# A minibinder and a bacterial DUF4188 protein, one side chain at a time

Our target was a bacterial DUF4188 domain-containing protein, with this sequence: MAPASSQLSRLTAQPGGDFVVFRIGLRINSYWKIHQWLPVARMMIPMLKELYSHPELGFLGAELHIGLRHIFHIQYWRSYEQLMAYSHSKDHAHLPAWREYNRRYRATNAVGIFHETYRVRAGEQESIYVNMPPYGLGLVTGVVEATGRRQSARGRMSLTDGQDSPVPAYGEIAPVEAR

We started from a minibinder of 69 residues: MTAAELENKRQRFLLKIEFSKAINISFRKMLKSDSEEIIKEFDKQVKKFQAELEKLYEESGDDDDDDDD

Let's begin with the site. The target offered an aromatic patch at Y31, W32 and W37, a helical face running from L38 to K49, and a strand carrying L64 and I66 that led into a loop at G67, L68 and R69. The binder met it with two helices, their connecting loop and an aspartate tail.

Every structure and every shift in binding I describe was computed, and none was measured. Each mutant was compared with the best design up to that point, which I'll call the parent.

## The strand and the aromatic patch

We began with I23D in the binder's first helix, where the isoleucine rested against the target's I66. Relative to the parent, predicted binding deteriorated. The mutant could not be placed reliably on the target, but burying a charged carboxylate against a hydrocarbon side chain was probably costly.

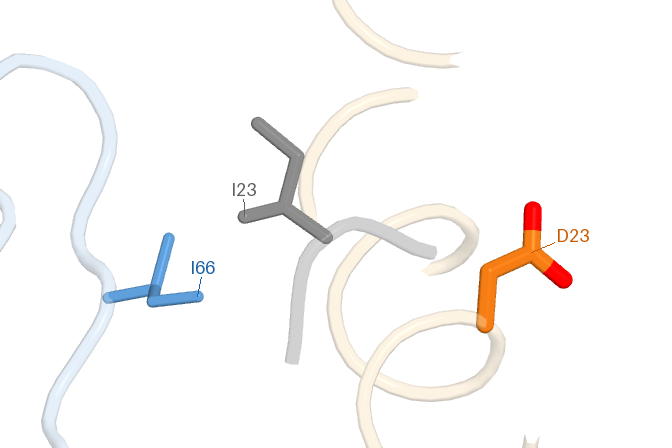
I23D overlaid on the parent's pose near target I66, with the old side chain gray, the new one orange and target residues blue, as in all the close-ups. Throughout, dashed lines are the polar contacts of just the one model drawn; the text follows the consensus of the predictions, so the two can differ.

Y57T, in the second helix, replaced a tyrosine that only grazed the target's Y31. This mutant was predicted to be a weaker binder than the parent. Its position on the target was uncertain, and so faint an original contact hardly explained the loss. Threonine branches close to the backbone and may have suited the helix less well.

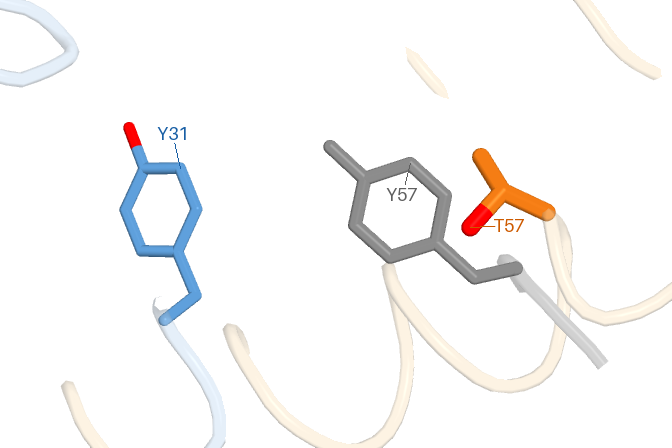
Y57T overlaid on the parent's pose, beside target Y31.

Back in the first helix, R28V removed an arginine that hydrogen-bonded to the backbone of the target's L64. Bearing this change, the binder was expected to hold the target less strongly. No dependable arrangement emerged. Valine's short side chain cannot donate a hydrogen bond, so a link to the strand was presumably lost.

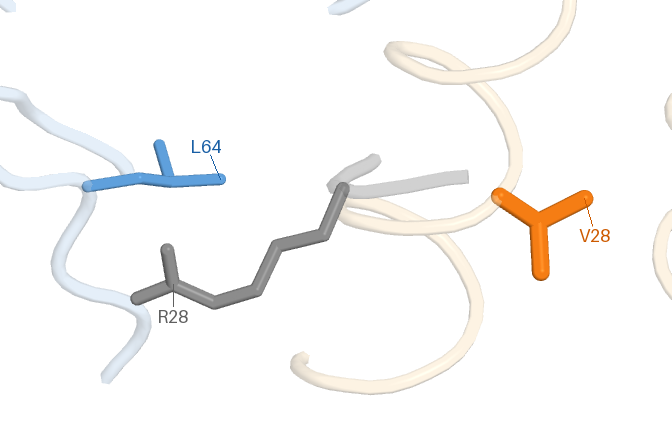
R28V superimposed on the parent's pose, with target L64.

E54K reversed the charge of a second-helix glutamate that lay against the target's W32. The predicted effect on binding was favorable, and this mutant became the parent. The lysine lay against the same tryptophan, so the contacts alone did not explain the gain. A positive charge may have suited the aromatic ring better, or eased repulsion within the binder's acidic end.

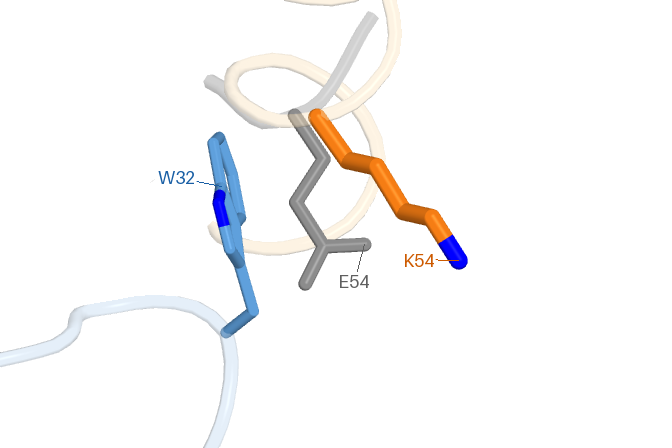
E54K beside target W32.

Next came F19L, at a first-helix phenylalanine that touched the target's Y31 and W37. The complex was predicted to be far tighter than the parent's, and the change was carried forward alongside E54K. Leucine kept both partners and added the target's I34. Nearby, the binder's I23 reached target W37, its F27 reached target R42, and its K16 backbone hydrogen-bonded to target Y31, although the second helix gave up some contacts. My reading is that the smaller side chain let the first helix settle more snugly.

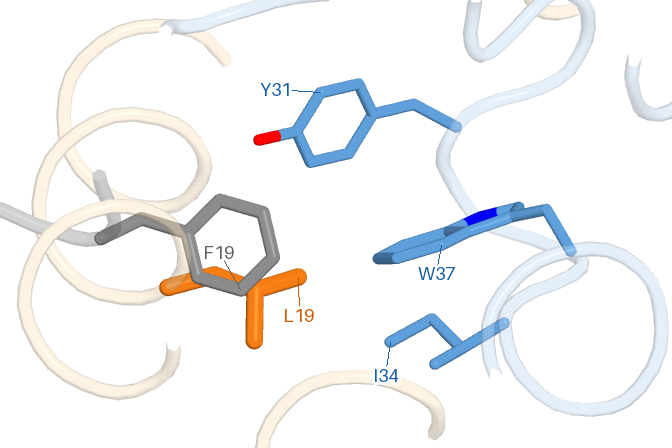
F19L among target Y31, I34 and W37.

K47A trimmed a second-helix lysine that had no lasting contact with the target. For this mutant, the computed association was on par with the parent's, and the change was not kept. Alanine found no steady partner either, and the binder's Q50 merely rearranged its contacts. The lysine apparently contributed little to the interface.

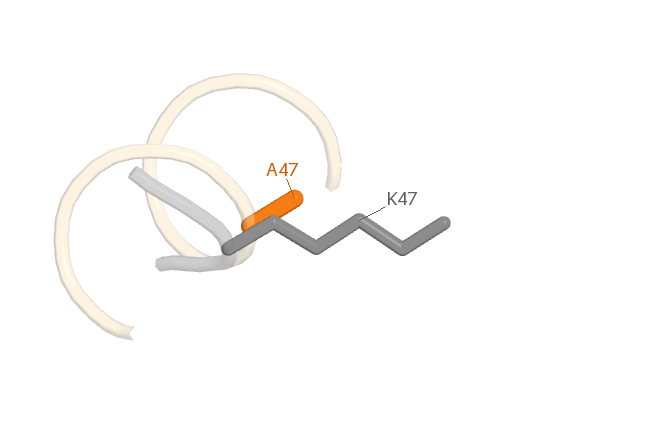
K47A, with no target residue near enough to be drawn.

## The helical face and the neighboring strand

F27K took us to a first-helix phenylalanine surrounded by the target's L38, A41, R42 and I45 on the helix and L64 and I66 on the strand. Against the parent, predicted binding deteriorated sharply, and there was no trustworthy model of the complex. Lysine probably filled this largely nonpolar hollow poorly, while also bringing a positive charge toward target R42.

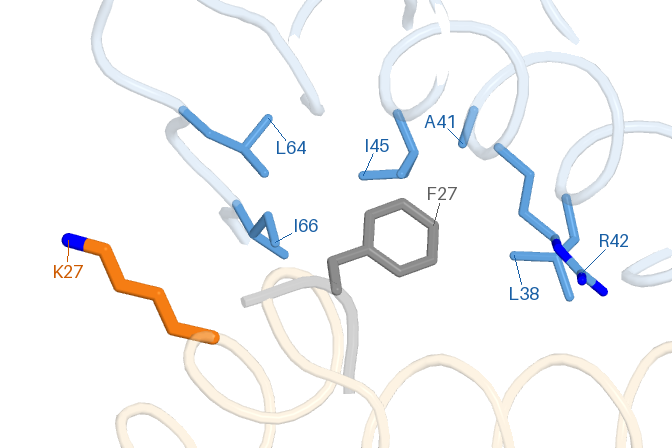
F27K overlaid on the parent's pose, among target L38, A41, R42, I45, L64 and I66.

One turn along, L31P replaced a leucine that leaned on the target's I45 and L48. The mutant was modelled as a much weaker binder than the parent, with no clear placement. Proline lacks the backbone hydrogen that helical bonding uses, so it may have distorted the end of the helix as well as giving up the leucine's reach.

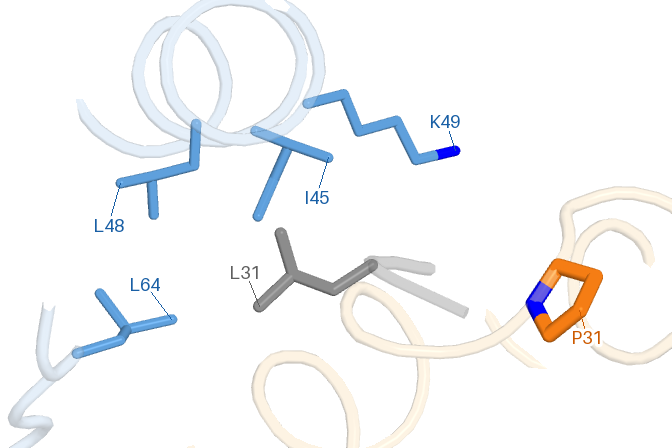
L31P superimposed on the parent's pose, with target I45, L48, K49 and L64.

S20P changed a first-helix serine that hydrogen-bonded to the backbone of the target's G67. With this substitution, the binder was predicted to bind far less strongly than the parent. Proline did touch the target's I66, G67 and L68, but the serine's hydrogen bond was gone, as was the one from binder R28 to target L64. Those losses, together with strain in mid-helix, probably outweighed the new packing.

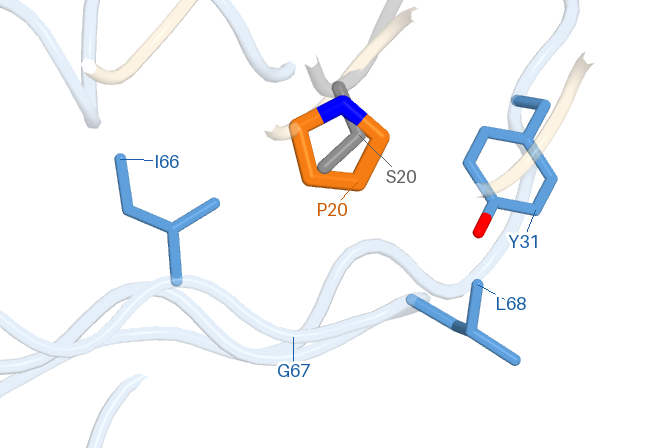
S20P near target Y31, I66, G67 and L68.

In the connecting loop, S33D replaced a serine whose backbone hydrogen-bonded to the target's K49. The computed effect was neutral, and the parent stayed. You might have expected a salt bridge, but the aspartate made no persistent contact, and the binder's M30 also lost its backbone bond to K49. Either those bonds mattered little, or new ones from binder Q50 to the backbone of target W32 and I34 compensated.

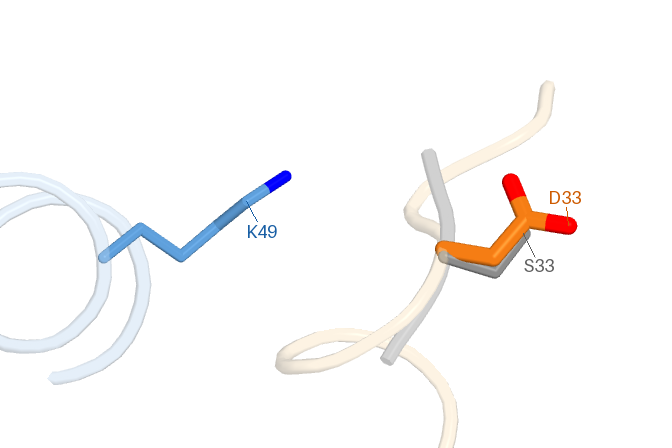
S33D beside target K49.

F27L returned to the phenylalanine that spanned the target's helix and strand. This complex was predicted to be much less tight than the parent's, and its geometry could not be settled. Since leucine is uncharged and still fared badly, charge was unlikely to be the whole story with lysine. The hollow seemed to need the size and flat shape of the ring.

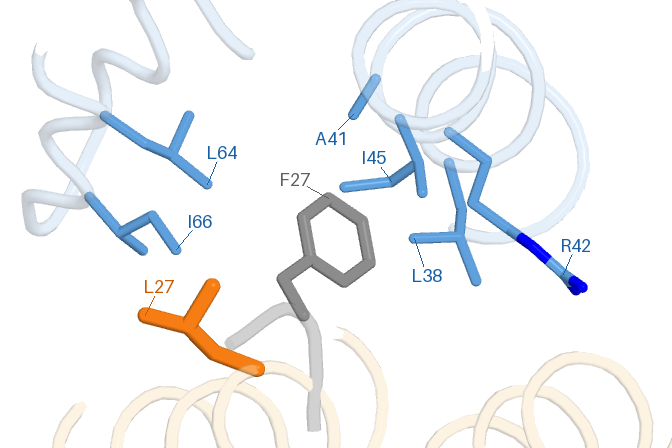
F27L overlaid on the parent's pose, among target L38, A41, R42, I45, L64 and I66.

D43E lengthened a second-helix aspartate that formed a salt bridge with the target's R42. For the binder carrying it, predicted association was level with the parent's, so the aspartate stayed. Glutamate only brushed R42, while other contacts shifted, with binder I23 gaining target L38. The salt bridge appeared to be dispensable.

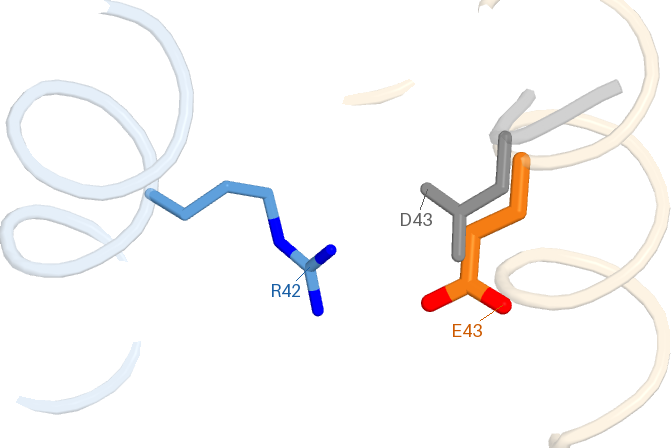
D43E beside target R42.

N24S shortened a first-helix asparagine that sat against the target's I66. Relative to the parent, expected binding fell steeply. With no reliable placement, I can only suggest that serine was too short to cover I66. Remember that a polar side chain can also contribute through its shape.

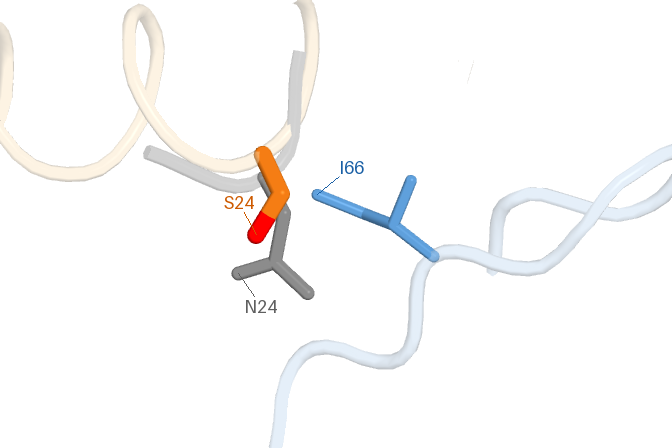
N24S superimposed on the parent's pose, next to target I66.

L31W revisited the leucine that contacted the target's I45 and L48. As a variant of the parent, it was a far weaker binder in the prediction. Tryptophan kept L48 and reached the target's Y52, but left I45, and the binder's S33 lost its backbone bond to target K49. Taken with the proline mutant, this suggested that the spot favored leucine's particular fit.

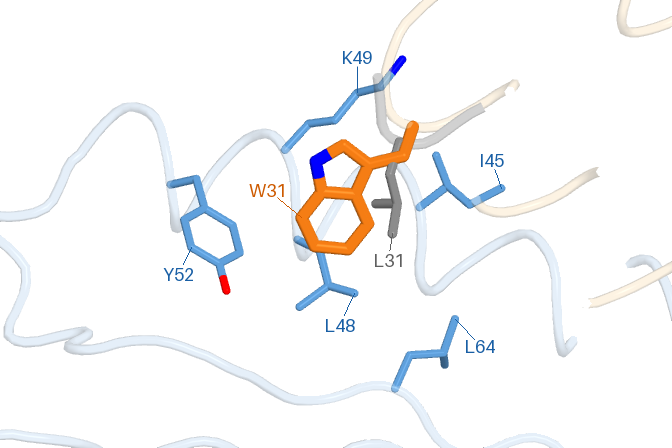
L31W among target I45, L48, K49, Y52 and L64.

## The target's loops and the binder's tail

S20K again replaced the serine that bonded to the backbone of the target's G67. Bearing lysine here, the binder was predicted to bind more strongly, and this became the parent, with E54K and F19L retained. The lysine lay along the target's I66, G67 and L68. In the binder's tail, D63 gained a backbone hydrogen bond to target W32 and D68 a salt bridge to target R69, while binder K16 lost its backbone bond to target Y31 and binder V46 left target I34. Proline had touched the same residues as this lysine, so the difference may have been that lysine covered them without straining the helix.

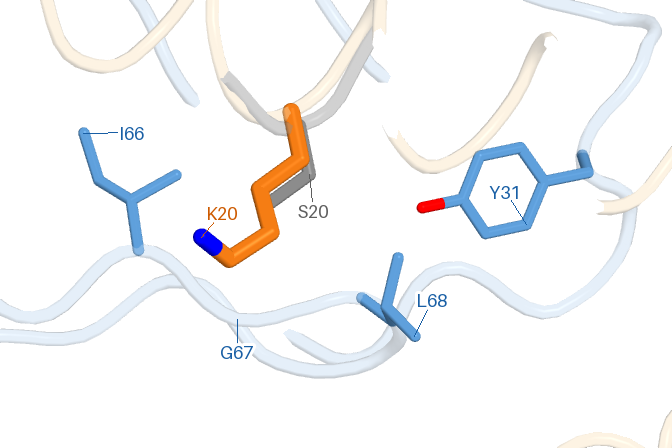
S20K near target Y31, I66, G67 and L68.

K16G removed a first-helix lysine that rested on the target's Y31 and sat near the like charge of target R69. The predicted effect on binding was strongly detrimental. Glycine made a backbone hydrogen bond to Y31, and the binder's K20 traded its contact with target G67 for one with that tyrosine. Any relief from repulsion was probably outweighed by lost side-chain packing and a more flexible helix.

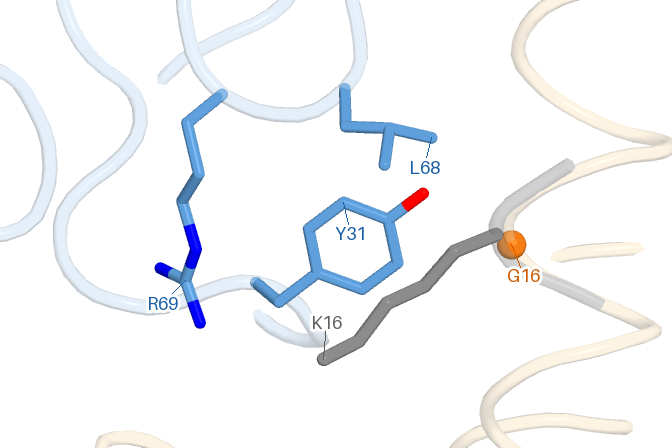
K16G with target Y31, L68 and R69.

In the tail, D66S replaced an aspartate that formed a salt bridge with the target's R69. The complex was computed to be about as tight as the parent's, and the change was not adopted. Serine scarcely reached R69, but the neighboring aspartates likely supplied enough negative charge.

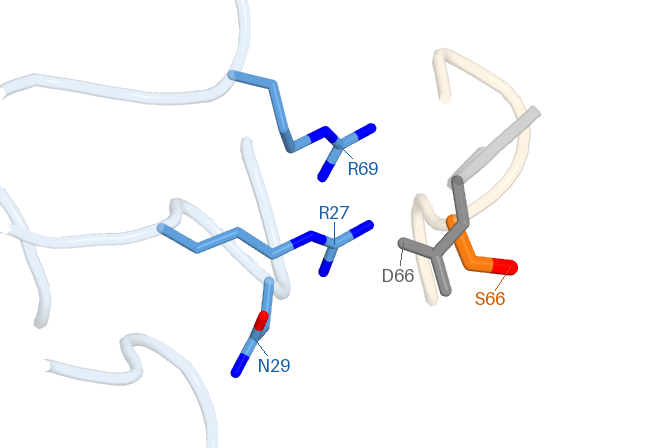
D66S near target R27, N29 and R69.

## The interface as a whole

The best design combined F19L, S20K and E54K, and was predicted to bind far better than the starting one, with a confidently modelled interface. Here is its sequence: MTAAELENKRQRFLLKIELKKAINISFRKMLKSDSEEIIKEFDKQVKKFQAELKKLYEESGDDDDDDDD

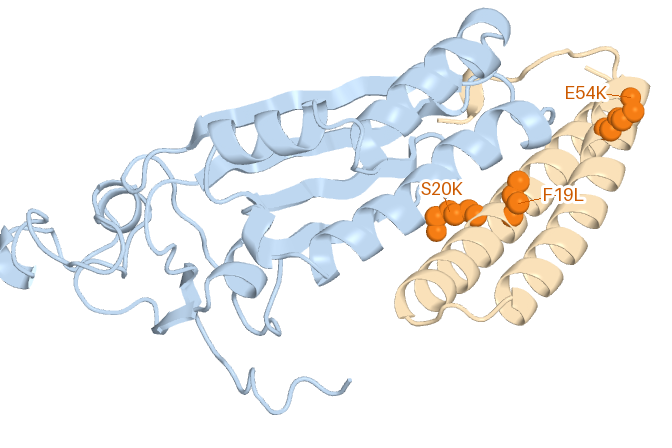
The whole final complex, with the target pale blue, the binder pale orange, and the side chains from F19L, S20K and E54K as orange spheres.

So what did this target want? The predictions favored a closely fitted first helix on the binder. That meant phenylalanine at 27 between the target's helix and strand, flanked by nonpolar I23 and L31, with N24 against target I66 and R28 reaching the strand's backbone. They also favored leucine over phenylalanine at 19, and lysines at 16, 20 and 54, whose long side chains could lie on the target's Y31, its I66 to L68 stretch and its W32, respectively. Binder positions 33, 43, 47 and 66 each tolerated the one change tried, and neither salt bridge tested, at 43 or 66, seemed essential.

The predictions argued against charges at binder positions 23 and 27, proline or glycine along the first helix's contact face, the smaller side chains tried at 24, 27, 28 and 57, and tryptophan's bulk at 31. Above all, they favored matching each side chain to its own surroundings: the same swap of phenylalanine for leucine brought a large predicted gain at 19 and a large predicted loss at 27.